# Reshaping a minibinder for the myosin-VIIb FERM domain

This site on the FERM domain of human unconventional myosin-VIIb posed a mixed chemical problem. A serine-rich strand offered backbone hydrogen bonds, while nonpolar side chains and charged groups lay close by. A binder had to cover the greasy surface while giving partners to any polar groups it shielded from water.

Target sequence: ICHKIYFPNDTSEMLEVVANTRVRDVCDSIATRLQLASWEGCSLFIKISDKVISQKEGDFFFDSLREVSDWVKKNKPQKEGAPVTLPYQVYFMRKLWLNISPGKDVNADTILHYHQELPKYLRGFHKCSREDAIHLAGLIYKAQFNNDRSQLASVPKILRELVPENLTRLMSSEEWKKSILLAYDKHKDKTVEEAKVAFLKWICRWPTFGSAFFEVKQTSEPSYPDVILIAINRHGVLLIHPKTKDLLTTYPFTKISSWSSGSTYFHMALGSLGRGSRLLCETSLGYKMDDLLTSYVQQLLSAM

Starting binder: MRLNMFFEANPKEFEEEYDEHVEFYAEEFLDDEEKKRKFRRKMEKIKKILEELGKDGSYFLLTVYGDGKVTYKYAKVN

Predicted complex (target, then binder):
């Protein structure tokens, strides 16, 4: 049976999957087809209902899919007339960003990493200066339109595709267009692939590179805003001010002694159990935060 | 619902660290004394297994699931 697997660059592949095909077998086939150096740290993700759930590499593909579907059904109110089977899509993407250096695997960078990082960048989750945003907009324009300068006239109309949403009002749309044109001209001799890699090389210096971001409500720490941004990445857990994007604090994995999730919360014990702080987050994404944090810690334990 | 416990312990520290985590979970997440006693009993059996494995300074990750299942992983620090 052929099954469709989607990639972050909006392409897909049809792969043969049978009853005894494991998730890792699918990942091996994908790495071959996409000419990736390795799929280590990548995973298959099931997008189903409002959930995004990674599959475990050792599981049988269809058994894992069934388990995910059953879990989603249990956590969803049953309504008369609800579908017996839920529609879903399977994506192959990077989950763990350990040891990622832009430029080392250009196919992974251009098919996966750029297209995973760009939406998070444009949502304004990183601390980013206006000058950085101008430079990166030039690279994004090159990556999107290559040598087609006719689209520069459309920059004011497509500004949200080039500039983080929280920075667009720092200049008029015409001032942005002028600045982006100058930035783009510095990269006109790059290929589309080189522009994508250059974008990644620029942002990989940021402490938030390769993060999953979670906006959560908390009352545990009165000195923090009620709503905070949490990044989980190769460095650990970062607590971020939701407006300024400044780091409030950072916790390497060895400083996170406990975490728990439920359908409405995510909880962490930060530092020691007796003397550290605890953070209770209101979120529907606790399952995702828990899985990601656990997966990073498991990877670190395996590398020891 | 699940709970994860992550700590470092050498052989001298292991019992204290492990017991601290077990009591943290029991008191924070269980509301019934019978559930607490069953949990402590199960975790004591697992503690005996892990004491041998942690004798050279190790990191431990334990996951406690809503159905009472417990899994664990460890690594040596040397």
């Amino acid at each position: 049976i052929c099954h469709k697997i989607y990639f972050p660059n909006d392409t897909s592949e049809m792969l043969e999957v049978v009853a005894n095909t494991r998730v890792r077998d699918v990942c091996d086939s994908i790495a071959t087809r996409l000419q990736l150096a390795s799929w280590e740290g990548c995973s298959l993700f099931i997008k189903i209902s409002d959930k995004v759930i990674s599959q475990k590499e050792g599981d049988f593909f269809f058994d894992s899919l069934r388990e995910v579907s059953d879990w989603v059904k249990k956590n969803k109110p049953q309504k008369e007339g609800a579908p017996v089977t839920l529609p879903y899509q399977v994506y192959f993407m990077r989950k763990l960003w350990l040891n990622i250096s832009p430029g080392k695997d250009v196919n992974a960078d251009t098919i996966l990493h750029y297209h995973q990082e760009l939406p998070k960048y444009l949502r304004g989750f990183h601390k980013c200066s206006r000058e950085d945003a101008i430079h990166l907009a030039g690279l994004i324009y090159k990556a999107q339109f290559n040598n087609d300068r006719s689209q520069l006239a459309s920059v004011p109309k497509i500004l949200r595709e080039l500039v983080p949403e929280n920075l667009t009002r720092l200049m008029s749309s015409e001032e942005w267009k002028k600045s982006i044109l100058l930035a783009y001209d510095k990269h006109k001799d790059k290929t589309v692939e080189e522009a994508k890699v250059a974008f990644l090389k620029w942002i990989c210096r940021w402490p938030t590179f390769g993060s999953a971001f979670f906006e959560v409500k908390q009352t545990s720490e009165p000195s923090y805003p009620d709503v905070i941004l949490i990044a989980i990445n190769r460095h650990g857990v970062l607590l971020i001010h939701p407006k300024t994007k400044d780091l409030l604090t950072t916790y390497p994995f060895t400083k996170i002694s406990s975490w728990s999730s439920g359908s409405t919360y995510f909880h962490m014990a930060l530092g020691s159990l007796g003397r550290g702080s605890r953070l209770l987050c209101e979120t529907s994404l606790g399952y995702k935060m828990d899985d990601l944090l656990t997966s990073y810690v498991q990877q670190l334990l395996s590398a020891m | 619902m699940r709970l994860n416990m992550f700590f470092e312990a050498n052989p001298k520290e292991f019992e204290e660290e492990y017991d601290e985590h077990v009591e943290f979970y029991a008191e924070e997440f269980l509301d019934d004394e019978e559930k607490k006693r069953k949990f402590r009993r199960k975790m004591e059996k697992i503690k005996k297994i892990l004491e041998e494995l942690g004798k050279d300074g190790s990191y431990f990750l334990l996951t406690v699931y809503g159905d009472g299942k417990v899994t664990y992983k460890y690594a040596k620090v040397n």

All structures came from modelling, and effects on binding were predicted from them rather than measured. Each design was made from the current lead and compared with it, beginning with the starting binder. Positions up to 78 refer to the binder, and those above 250 to the target.

## Design 1: E28A/L61I/K73Q

With E28A/L61I/K73Q, the modelled interaction became much weaker. Ile61, on the second strand, kept leucine's contacts with Trp259, Val297, Gln298 and Leu301 and added Thr294. On the third strand, Gln73 still touched Leu301 but lacked lysine's hydrogen bonds to Ser302 and the Gln298 backbone. Position 28 had no lasting contact in either form. The lost bonds or isoleucine's different branching may have been responsible.

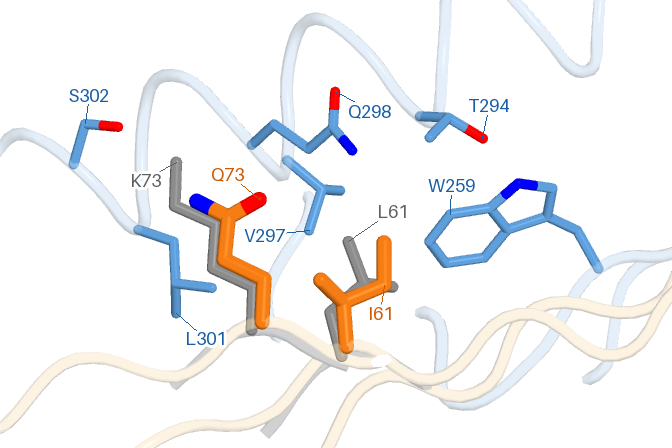
L61I/K73Q, with old side chains in gray, new ones in orange, and target residues including Trp259, Gln298 and Ser302 in blue. These views use one predicted model apiece and draw its polar contacts as dashes; some don't hold up in repeat predictions, and the text doesn't count them.

## Design 2: M1T/R2K

M1T/R2K left the modelled interaction essentially unchanged, and was not kept. Position 1 only grazed the target before and after. On the first strand, Lys2 preserved arginine's salt bridge to Asp290 and backbone pairing with Ser261, but lost its hydrogen bonds to Ser260 and Thr294. Positive charge may therefore have mattered more than arginine's extra bonding capacity.

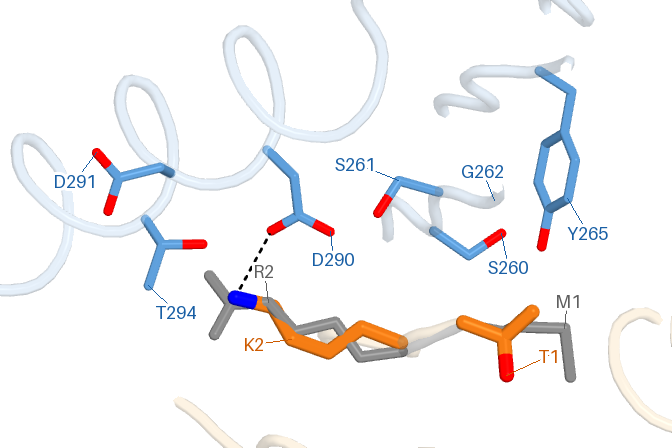
M1T/R2K beside target residues Ser261, Asp290 and Thr294.

## Design 3: N4E/H21A/F24M

N4E/H21A/F24M weakened the modelled interaction sharply. Asn4, on the first strand, had hydrogen-bonded to Asp290 and the Trp259 backbone. Glutamate kept the main-chain pairing but lost those side-chain bonds and brought negative charge near Asp290, a likely penalty. On the first helix, Ala21 gave up histidine's contacts with Ser257 and Leu273, while Met24 retained phenylalanine's partners.

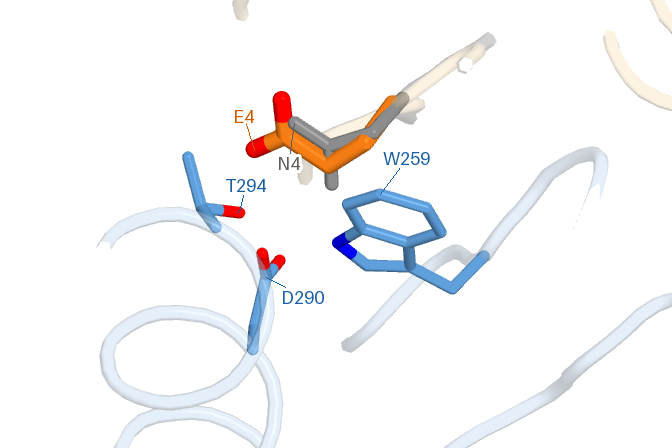
N4E among target residues Trp259, Asp290 and Thr294.

## Design 4: F7L/H21T/F24E

With F7L/H21T/F24E, the modelled interaction became stronger, and this design became the current lead. Leu7, on the first strand, rested against Ser257, whereas phenylalanine had lacked a steady partner. Glu24 traded aromatic contact with His267 for a salt bridge to Arg278, which the binder's Glu20 now also engaged. Thr21 lost histidine's hold on Ser257 and Leu273, but Glu17 took up both partners. Charge pairing plausibly helped, although no substitution was tested alone.

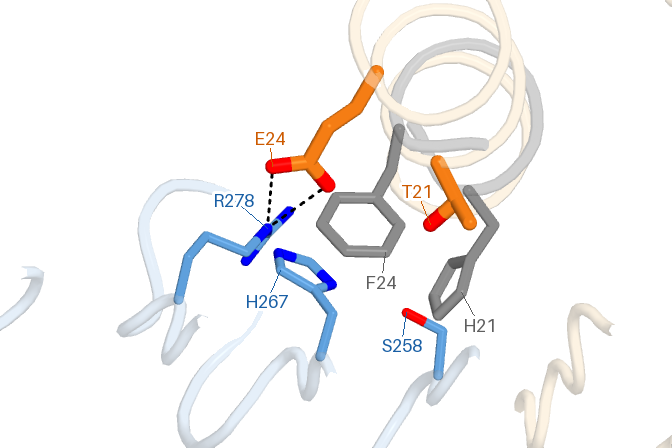
F24E and H21T near target Ser258, His267 and Arg278, with the old binder laid onto the new pose.

## Design 5: E17L/E24F/L61V

E17L/E24F/L61V produced a far weaker modelled interaction. Leu17, on the first helix, lost glutamate's hydrogen bond to Ser257 and its contact with Leu273. Phe24 regained His267 at the expense of the salt bridge. The shorter Val61 no longer reached Trp259 or Gln298, probably leaving the nonpolar patch poorly covered.

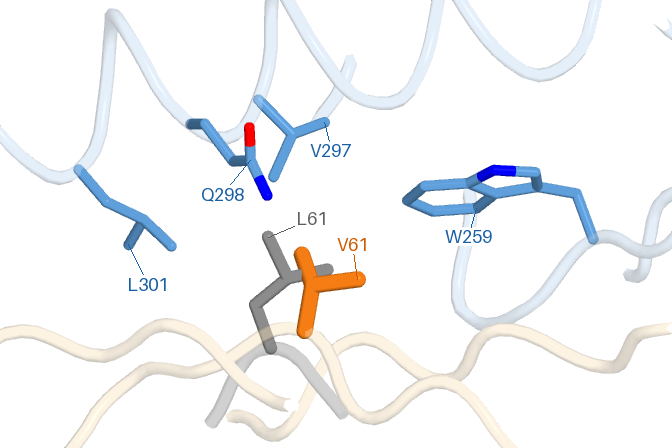
L61V facing target residues Trp259, Val297, Gln298 and Leu301.

## Design 6: N4D/E24D/K76I

After N4D/E24D/K76I, the modelled interaction was much weaker. The binder could not be placed reliably, so its new contacts were unknown. Aspartate resembles asparagine in shape, but would have replaced a hydrogen-bond donor with negative charge beside Asp290. Asp24 also had less reach toward Arg278, and Ile76 replaced a loop lysine that had touched Met304.

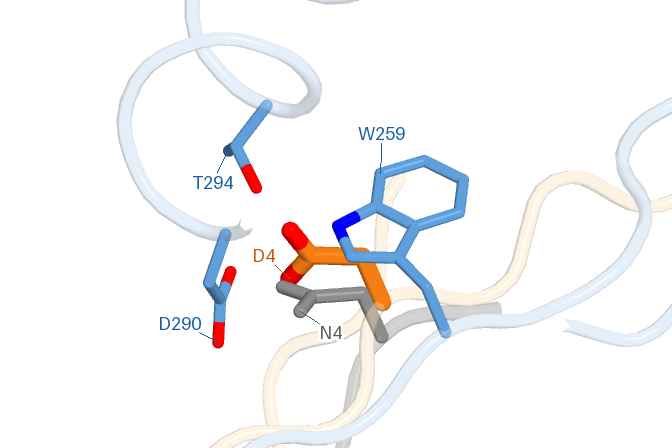
N4D laid onto the earlier design's pose, near target Trp259, Asp290 and Thr294.

## Design 7: R2Q/N4L/K76L

R2Q/N4L/K76L greatly weakened the modelled interaction and left no trustworthy pose. Judging from the old contacts, glutamine removed the charge that had paired with Asp290, and Leu4 could not supply asparagine's side-chain hydrogen bonds. Stripping Asp290 of its partners was a plausible cause, though the loop substitution near Met304 could not be excluded.

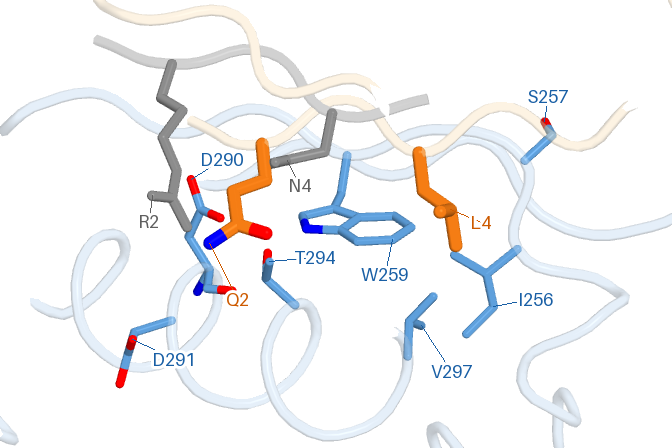
R2Q/N4L superimposed on the earlier design's pose, beside target Trp259, Asp290 and Thr294.

## Design 8: F6Q/L7Q/K76F

With F6Q/L7Q/K76F, the modelled interaction weakened drastically, and the binder's position became uncertain. Phe6, on the first strand, had nestled among Phe253, Thr254, Trp259, Val297 and Leu301. Polar glutamine would be expected to suit that largely hydrophobic pocket poorly. The side chains touching Ser257 and Met304 changed too, so the blame could not be divided.

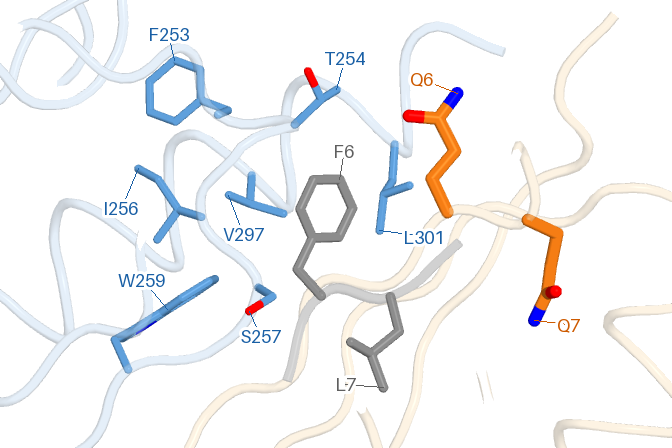
F6Q/L7Q laid onto the earlier design's pose, with target Phe253, Ser257, Trp259 and Leu301.

## Design 9: E13D/Y25H/F29L

E13D/Y25H/F29L made the modelled interaction far weaker. Each substitution shrank a side chain on the first helix. Asp13 lost Leu273, His25 only brushed Ser260 where tyrosine had leaned on it, and Leu29 kept Tyr265 and His267 but lost Leu280. The Glu20 salt bridge to Arg278 also vanished, suggesting a more loosely seated helix.

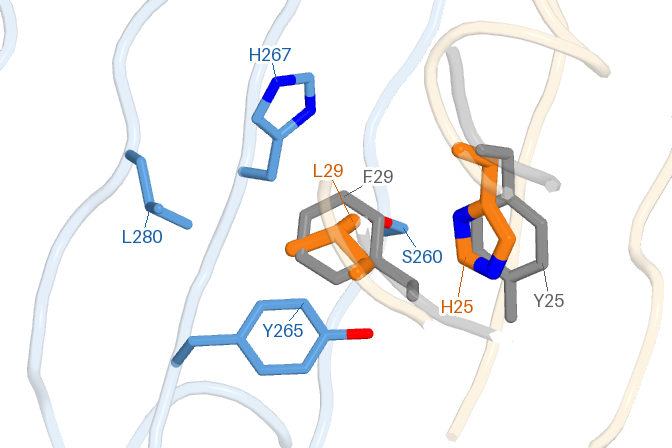
Y25H/F29L against target residues Ser260, Tyr265, His267 and Leu280.

## Design 10: E17Y/L61I

E17Y/L61I gave a much weaker modelled interaction. The contacts explained this poorly: Tyr17 kept glutamate's partners and added a hydrogen bond to Ser258, and Ile61 added Thr294, although Glu20 lost its salt bridge. Every design with a β-branched residue at position 61 had fared badly, hinting at a preference for leucine's shape, but each carried other substitutions.

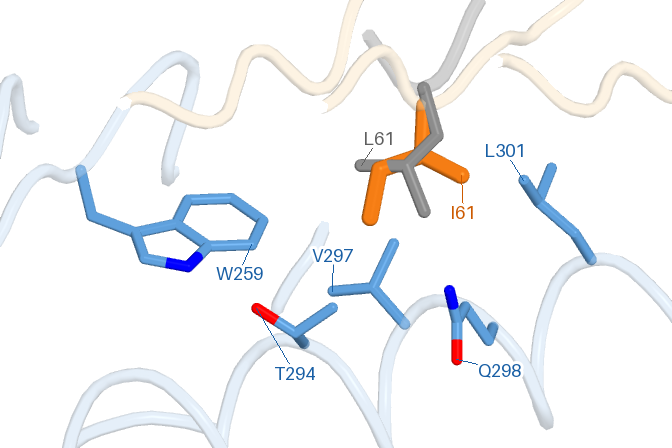
L61I beside target residues Trp259, Thr294, Val297 and Leu301.

## Design 11: E28N

E28N strengthened the modelled interaction and was carried into the current lead. Glu28, on the first helix, had only skimmed His267, and Asn28 made no persistent contact. The gain belonged to this substitution alone, yet the contacts did not explain it.

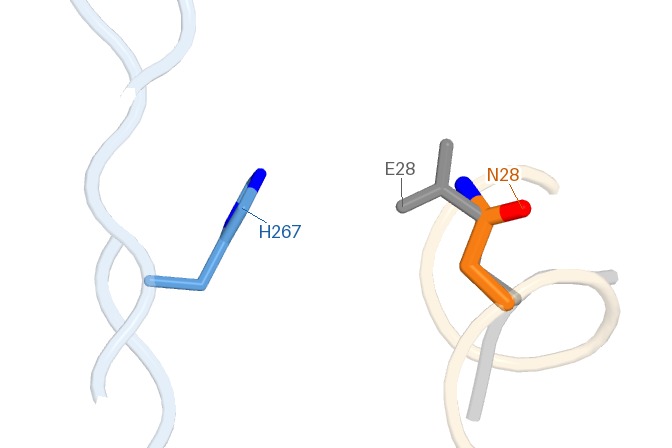
E28N near target residue His267.

## Design 12: E17A/E24Y

After E17A/E24Y, the modelled interaction was stronger, and both substitutions joined the current lead. Ala17 touched Leu273, as glutamate had in the preceding lead. Tyr24 gave up the salt bridge and lay against His267 and Arg278, whose flat groups can suit an aromatic ring. However, Phe24 had met the same partners in design 5, so those contacts alone did not guarantee a gain, and alanine may have contributed.

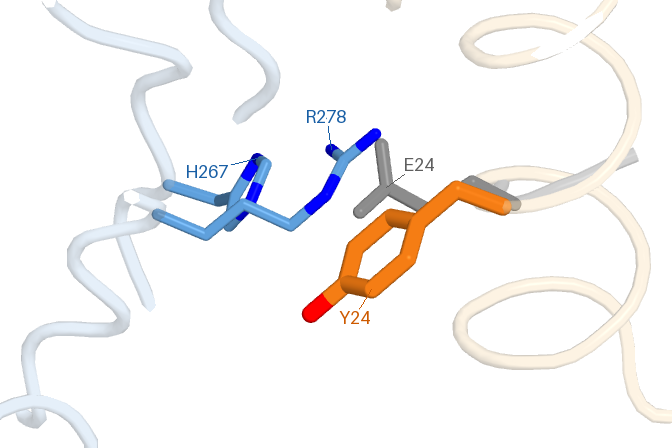
E24Y beside target residues His267 and Arg278.

## Design 13: N4Y/M5R/F29N

N4Y/M5R/F29N left the modelled interaction far weaker. Tyr4 lost asparagine's hydrogen bonds and scarcely met Trp259, while position 5 remained marginal. Asn29 exchanged the ring's packing for a hydrogen bond to Tyr265. The binder shifted, breaking Arg2's backbone pairing with Ser261 and Phe6's contact with Phe253. Tyrosine may have been too bulky for the paired strands.

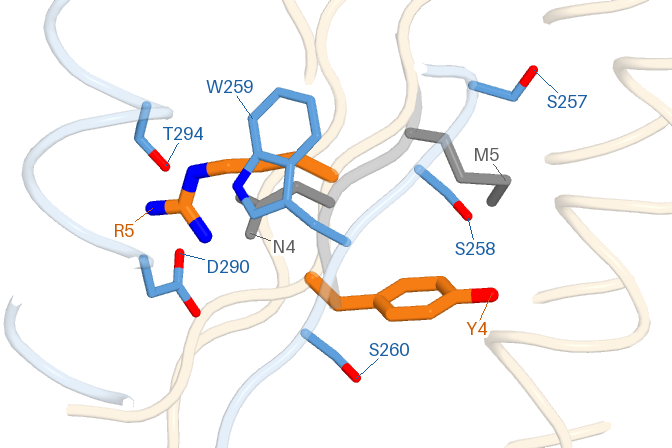
N4Y/M5R near target residues Ser257, Trp259 and Asp290.

## Design 14: Y25F/K38E

With Y25F/K38E, the modelled interaction held about steady, and the current lead stayed in place. Phe25 rested on Ser260 as tyrosine had, suggesting that the hydroxyl was dispensable. Position 38, on the second helix, had no stable target contact with either charge.

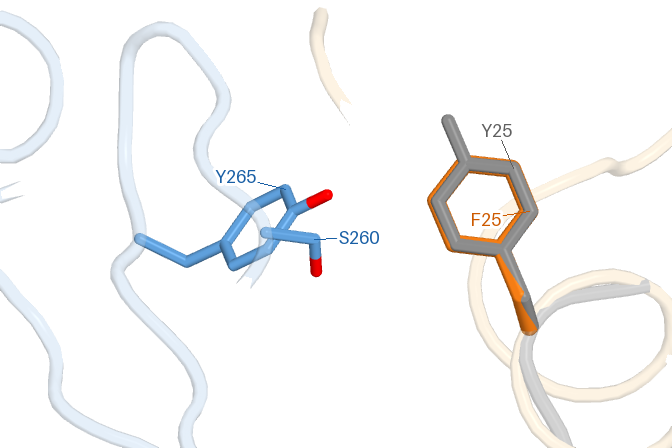
Y25F beside target residues Ser260 and Tyr265.

## What the target asked of a binder

Design 12 was the best overall, carrying F7L/E17A/H21T/F24Y/E28N relative to the start. Its modelled interaction was far stronger than the starting binder's, and its interface was predicted with confidence.

Final binder: MRLNMFLEANPKEFEEAYDETVEYYAENFLDDEEKKRKFRRKMEKIKKILEELGKDGSYFLLTVYGDGKVTYKYAKVN

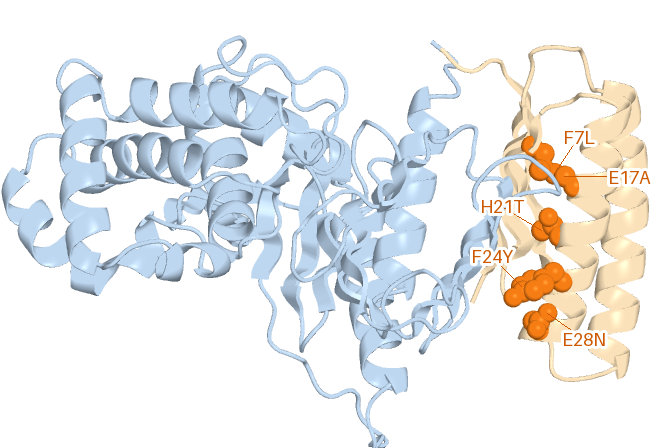
The final complex, with the target pale blue, the binder pale orange, and side chains that differ from the start as orange spheres.

The predictions favored a first strand whose backbone paired with the target's Ser257, Trp259 and Ser261. That strand presented a positive residue at position 2 and a small, neutral amide at position 4 to Asp290. Phe6 and Leu61 covered the hydrophobic surface around Trp259, Val297 and Leu301.

Along the first helix, the favored combination placed alanine at 17 against Leu273, Glu20 beside Arg278, and aromatic rings at 24, 25 and 29 across the surface around Ser260 and His267. Asparagine was preferred to glutamate at 28, the only preference tested in isolation.

Within that limit, the predictions argued against acidic or bulky residues at position 4, a polar side chain at 6, β-branching at 61, and smaller replacements for the rings at 25 and 29.